Interviewer: The target is a BolA family transcriptional regulator from unclassified Rickettsiales.

Target sequence: MKIKIYHKLKSFFDPSILEVENESELHKGHSQSPNSGNSHFFVKIKSQKLSNVSKVNGQRMIYDVLSEEMSNEIHALRIKILY

Starting nanobody, numbered sequentially: DVQLVESGGGLVQAGGSLRVSCAASGRIFSGLDVGWFRQAPGKEREFVAAIDWLGRSTYYADSVKGRFTISRDSAKNTVYLQMNSLKPEDTAVYYCAAVPNFDDDDVPDPSVYMYWGQGTQVTVSS

Folding the sequences together gives this model.
Amino acid sequence: MKIKIYHKLKSFFDPSILEVENESELHKGHSQSPNSGNSHFFVKIKSQKLSNVSKVNGQRMIYDVLSEEMSNEIHALRIKILY
Amino acid sequence: DVQLVESGGGLVQAGGSLRVSCAASGRIFSGLDVGWFRQAPGKEREFVAAIDWLGRSTYYADSVKGRFTISRDSAKNTVYLQMNSLKPEDTAVYYCAAVPNFDDDDVPDPSVYMYWGQGTQVTVSS
């Protein structure tokens, strides 16, 4: 899942900075996500496609790129956009 | 998408207590940082309190410190605001809001929050 997120974001945003971290261990044992290991991610990204977009709209663009993964496997996606 | 629904508002006498709740629908709520804002008639929306996605960091406006407590129950996808020692000045519509990640400087800024509830009315009578 981490590699899939990385490749989709890299392809769409062509970012100068892209980091994808698995944070599933921090949420292990929550009732809504008993399957730890590939459900919670953190994305740090800097891209020209995000530089003139509001923080809210930029986060929605990232969610839209990953819409299939958000529907199926991702339970949490935390986002840090660097400007 | 995430939908937020506030509940628990009502009429209470000054000095009383009330707990408002923010319930979320959607599978991604466990990763969201959550804030409470309020708006009185004719005033700007103001920050009240916030809690991070792990429940480790909490933030309060100076006007509510020591009286209000924010907490979250990840099993129920719910964030609570316990309001004690209520004053007529606390009368407002209370909104919960959520964002994939807030920065410390952004916590009180309503423009950085991605999801908003419809609000619940809290009225404190003198």

All structures and binding effects here are computed predictions, not measurements.

What does R27K do?

Designer: The candidate ranks about level with the start, which remains the reference. In CDR1, Arg27 hydrogen-bonds to the target's His75 and the backbone of Met70, Asn72 and Ile74. Lysine bonds to the backbone of Met70 and Ser71 and rests against Ser71 and His75, so either long cationic donor seems to suit.

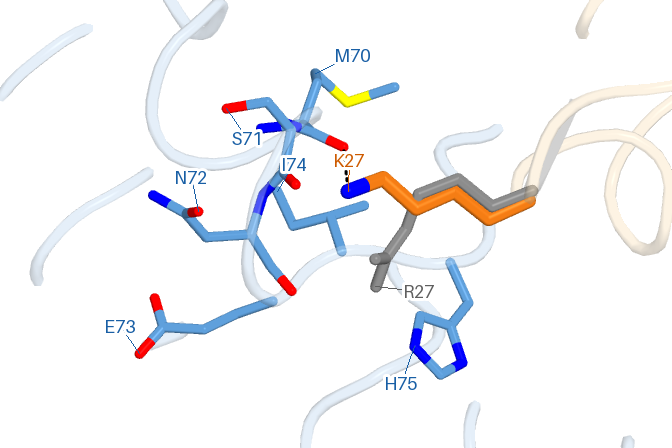
R27K near target Met70 to His75, with the old side chain gray, the new one orange and target residues blue. Dashes in these pictures mark polar contacts in a single prediction; the discussion ignores those that don't recur across predictions.

Interviewer: And R27L/P100A/S111Y?

Designer: It ranks worse, with no reliable pose. Leucine cannot make Arg27's side-chain hydrogen bonds, and alanine offers less surface than CDR3's Pro100, which lies against target Gln59, Tyr63 and Ile79. Ser111 only grazes target Val56. Any of the three edits could be responsible.

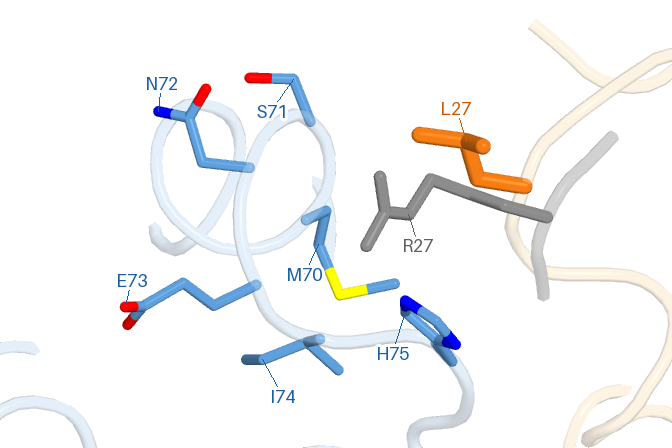
R27L beside target Met70 to His75.

Interviewer: How does G31S/M114R fare?

Designer: The modelled interface deteriorates, and the binder's placement becomes uncertain. Gly31 in CDR1 skims target Ala76 and Arg78, while Met114 in CDR3 covers the target's helical Val56, Gln59, Arg60 and Tyr63. A positive charge beside Arg60 may be unwelcome, though the serine could also contribute.

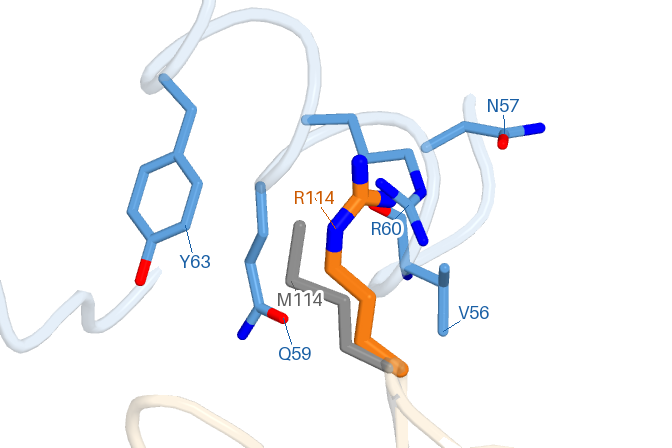
M114R, laid onto the earlier design's pose, near target Val56, Gln59, Arg60 and Tyr63.

Interviewer: What about I28V/Y113R?

Designer: That candidate is inferior by the score and has no dependable pose. Valine shortens CDR1's Ile28, which contacts target Tyr63, Met70 and His75. Arginine replaces CDR3's Tyr113, marginally in touch with target Val56, and might be repelled by that helix's basic residues.

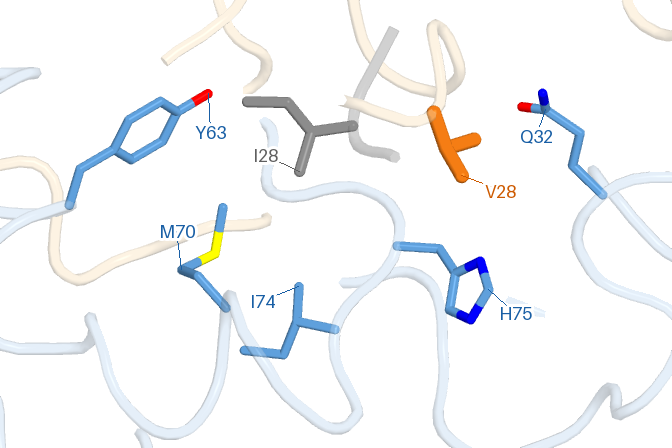
I28V, laid onto the earlier design's pose, near target Tyr63, Met70 and His75.

Interviewer: Next is P100Q/Y113F.

Designer: It ranks worse, and no convincing pose emerges. Tyr113 loses only a hydroxyl, whereas Pro100's rigid ring gives way to a flexible polar chain beside target Tyr63 and Ile79. I suspect the proline loss, but the pair cannot establish that.

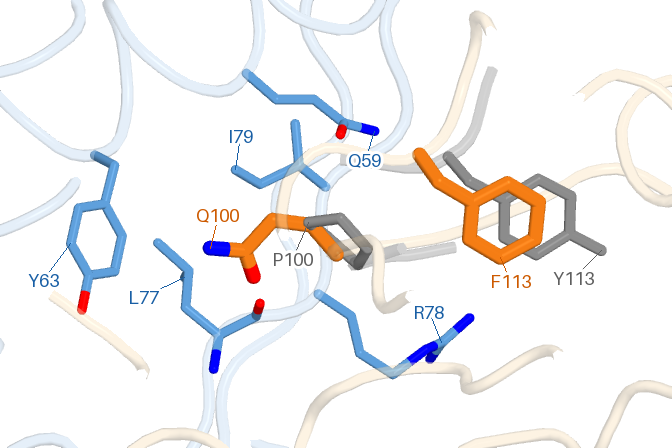
P100Q/Y113F with target Gln59, Tyr63 and Ile79.

Interviewer: What comes of V99T/Y115F?

Designer: The modelled interface improves, and this becomes the reference. In CDR3, Thr99 brushes target Gln59 just as valine does. Tyr115 has little contact with target Arg60 and Tyr63, but Phe115 settles against Tyr63. That aromatic packing may explain the gain, although threonine could share the credit.

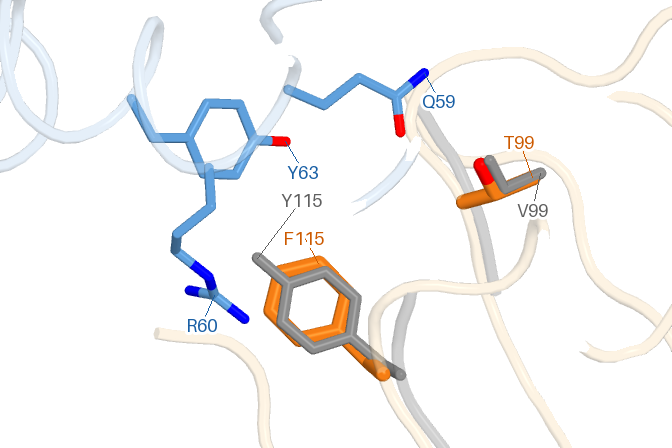
V99T/Y115F near target Gln59, Arg60 and Tyr63.

Interviewer: And R27L/W53N/D103Y?

Designer: It is inferior by the score, with no trustworthy pose. Three sets of contacts are at stake: Arg27's hydrogen bonds, the packing of CDR2's Trp53 against target Glu23, Leu26, His27 and Arg78, and the salt bridges from CDR3's Asp103 to target Lys55 and Lys80. Their separate costs are unknown.

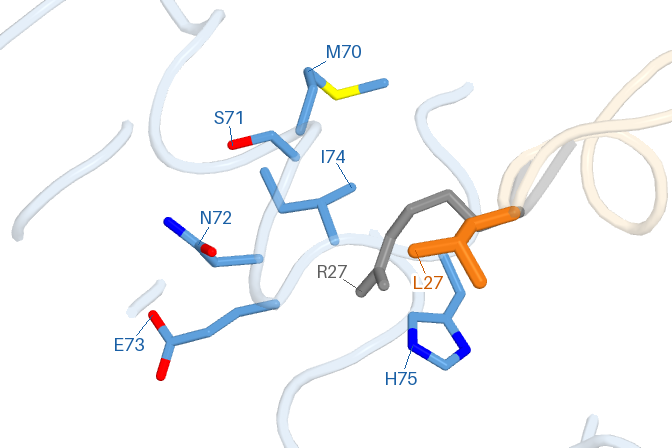
R27L alongside target Met70 to His75.

Interviewer: Where does S111D/Y113I land?

Designer: It ranks worse than the reference and cannot be placed reliably. Both original CDR3 residues merely graze target Val56, so their contacts don't explain this. The added charge or lost ring might disturb the loop's shape.

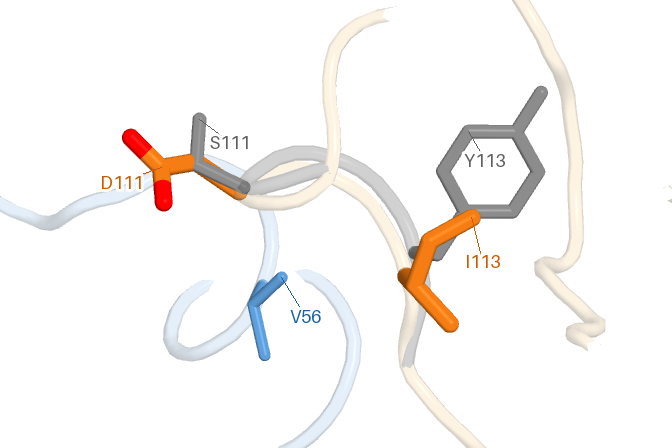
S111D/Y113I near target Val56.

Interviewer: What about I28T alone?

Designer: The score is essentially unchanged, so the reference stays. The smaller, more polar threonine keeps contact with target Met70 and His75 but not Tyr63. Trp53 also loses target His27, and Asp103 its bridge to target Lys55, apparently at little cost.

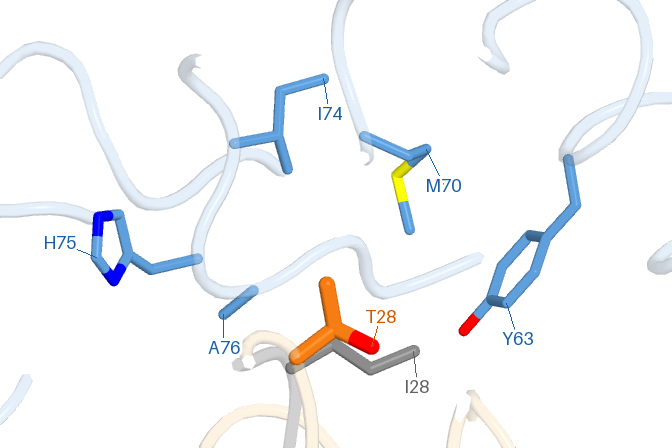
I28T with target Tyr63, Met70 and His75.

Interviewer: And F102M?

Designer: It ranks about the same and is not kept. Phe102 in CDR3 hardly reaches target Lys55, and methionine makes no lasting contact. The neighboring Asn101 gains packing and a hydrogen bond with target Ile79, without evident benefit.

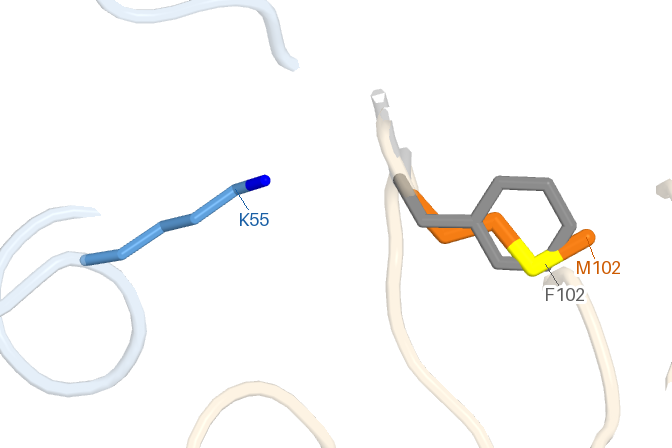
F102M near target Lys55.

Interviewer: What happens with N101G?

Designer: This candidate is superior by the score and becomes the reference. Asn101's hydrogen bond to target Arg78 goes, but Gly101's backbone bonds to target Gln59, and Pro100 gains a backbone-to-backbone bond with Ile79 on the target's strand. Glycine's flexibility probably lets CDR3 fit more closely.

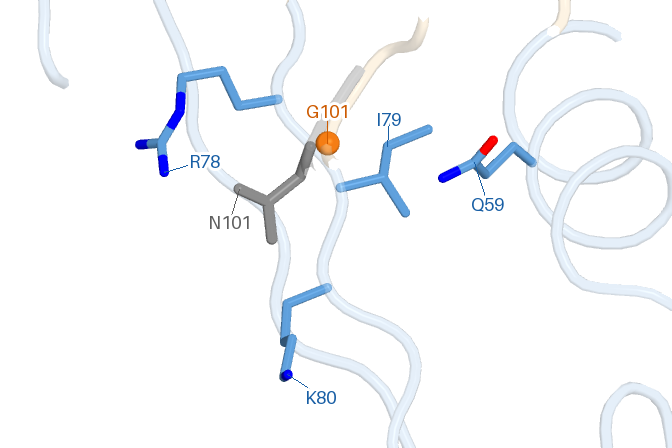
N101G among target Gln59, Arg78 and Ile79.

Interviewer: Then P100S/M114E?

Designer: The modelled interface deteriorates sharply, leaving no credible pose. Pro100 and Met114 both contact target Gln59 and Tyr63, and polar replacements probably strip that patch of its nonpolar cover. Any attraction between glutamate and target Arg60 is not enough to rescue the pair.

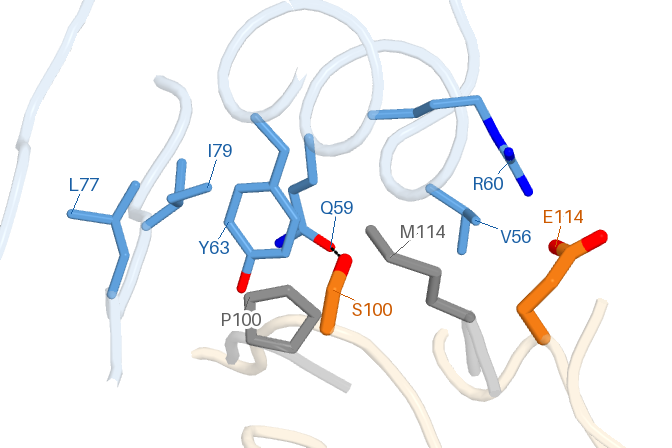
P100S/M114E with target Val56, Gln59, Arg60, Tyr63 and Ile79.

Interviewer: How does I28A/T99V/G101N compare?

Designer: It ranks worse. Ala28 keeps a backbone bond to target His75 but loses isoleucine's packing, while Val99 still just skims target Gln59. Asn101 bonds to target Lys55 and Arg78 instead of Gln59, and Pro100's backbone bond to target Ile79 disappears. That fits a preference for Gly101, though alanine may cost something too.

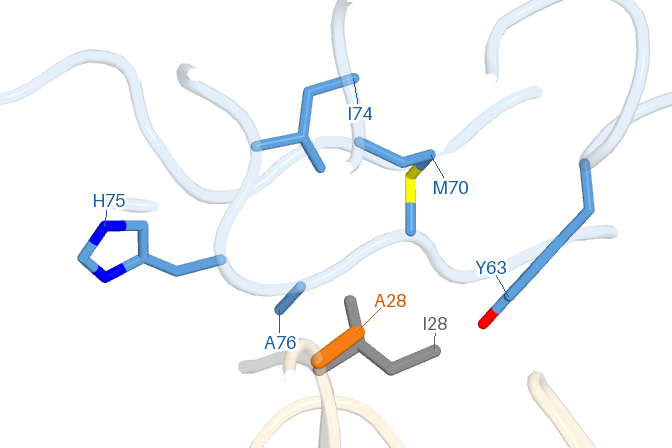
I28A near target Tyr63, Met70 and His75.

Interviewer: And M114F/F115L?

Designer: It is far inferior by the score. Phe114 touches the same target residues as methionine, Leu115 loses contact with target Tyr63, and Arg27 gains a bond to target Ser71's backbone. The missing ring at 115 or a poorer fit at 114 may matter, but the contacts hardly explain so large a drop.

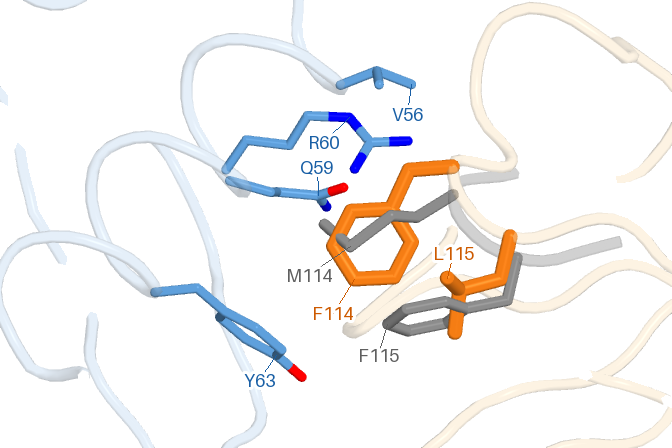
M114F/F115L beside target Val56, Gln59, Arg60 and Tyr63.

Interviewer: What does T99R/V112L give?

Designer: A candidate that ranks much worse, with its pose unresolved. Thr99 sits at the edge of target Gln59, and CDR3's Val112 leans on target Lys55. Both replacements are larger and could crowd the helix, and arginine brings positive charge toward an already basic surface.

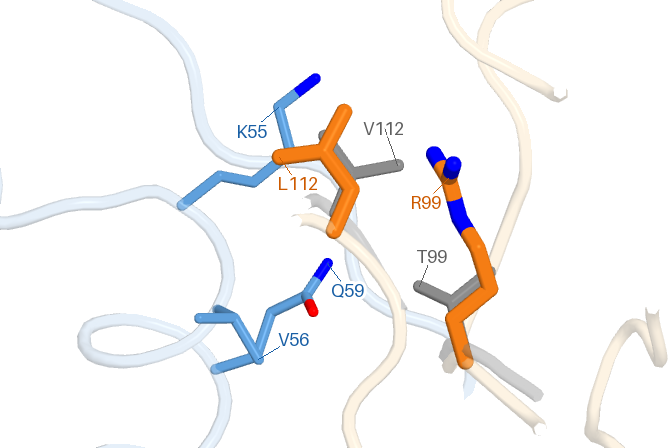
T99R/V112L near target Lys55, Val56 and Gln59.

Interviewer: What about F29A/F102M?

Designer: The modelled interface improves, making this the reference. CDR1's residue 29 barely reaches target His75 before or after, and Met102 only brushes target Lys55. Arg27 trades a hydrogen bond to target His75 for one to Ser71's backbone. F102M alone is neutral on an earlier reference, hinting that Ala29 lets CDR1 resettle, but the contacts give no clear cause.

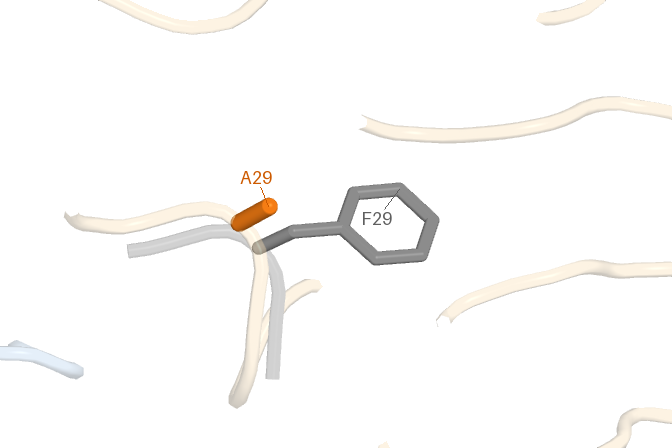
F29A, with no target residue close enough to be drawn.

Interviewer: And I28T/G31D/V34M?

Designer: It ranks better and takes over as the reference. Unlike glycine, Asp31 hydrogen-bonds to target His27 and packs against Ala76 and Arg78, although it lies near the like-charged Glu23. Thr28 retains only target Met70, Met34 in CDR1 makes no steady contact, just like valine, and Ser30 loses its bond to target His40. Asp31 is the likeliest contributor, but no candidate isolates it.

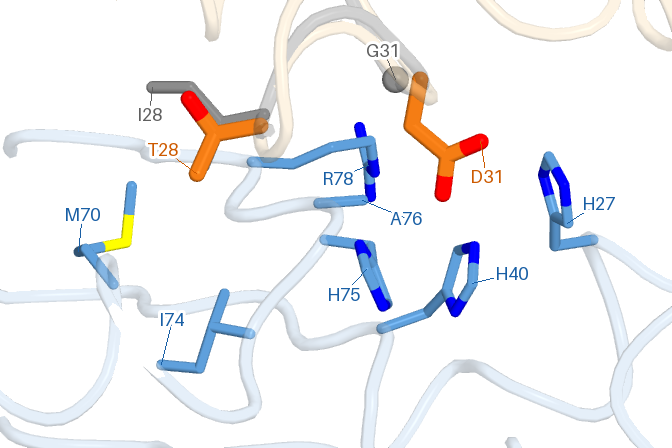
G31D/I28T with target His27, Met70, Ala76 and Arg78.

Interviewer: Which design is best overall?

Designer: That one, carrying I28T/F29A/G31D/V34M/V99T/N101G/F102M/Y115F. It ranks far better than the start, and its interface is confidently predicted.

Final sequence: DVQLVESGGGLVQAGGSLRVSCAASGRTASDLDMGWFRQAPGKEREFVAAIDWLGRSTYYADSVKGRFTISRDSAKNTVYLQMNSLKPEDTAVYYCAATPGMDDDDVPDPSVYMFWGQGTQVTVSS

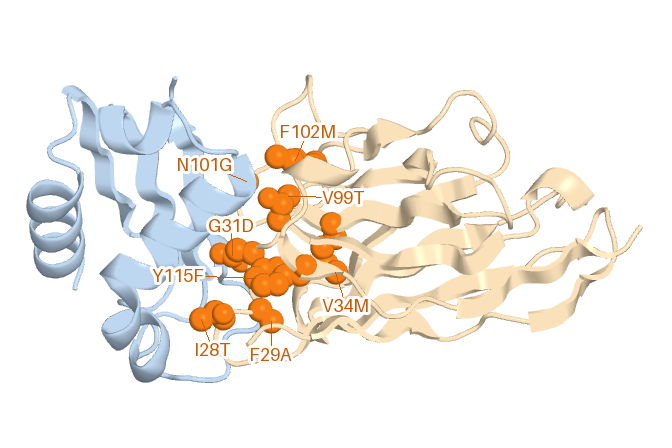
The final complex, with the target pale blue, the binder pale orange and side chains that differ from the start as orange spheres.

Interviewer: So what does this target want from a binder?

Designer: The predictions favor nonpolar cover for the target helix from Lys55 to Tyr63, supplied by the binder's Pro100, Val112 and Met114, perhaps helped by a ring at 115. They favor glycine at 101, with CDR3's backbone bonding to target Gln59 and Ile79. Acidic Asp103 and Asp106 meet target Lys55, and Asp103 also meets Lys80.

Elsewhere, the favored binder has a long cationic donor at 27 for the target backbone around Met70, Trp53 against target Leu26 and Arg78, and probably aspartate at 31 for target His27. Position 28 accepts isoleucine or threonine, and 102 phenylalanine or methionine.

The predictions argue against replacing Pro100 or Met114, putting leucine at 27, or adding arginine to CDR3 near the basic helix. Those warnings come from combined edits, so each is less certain than the case for Gly101.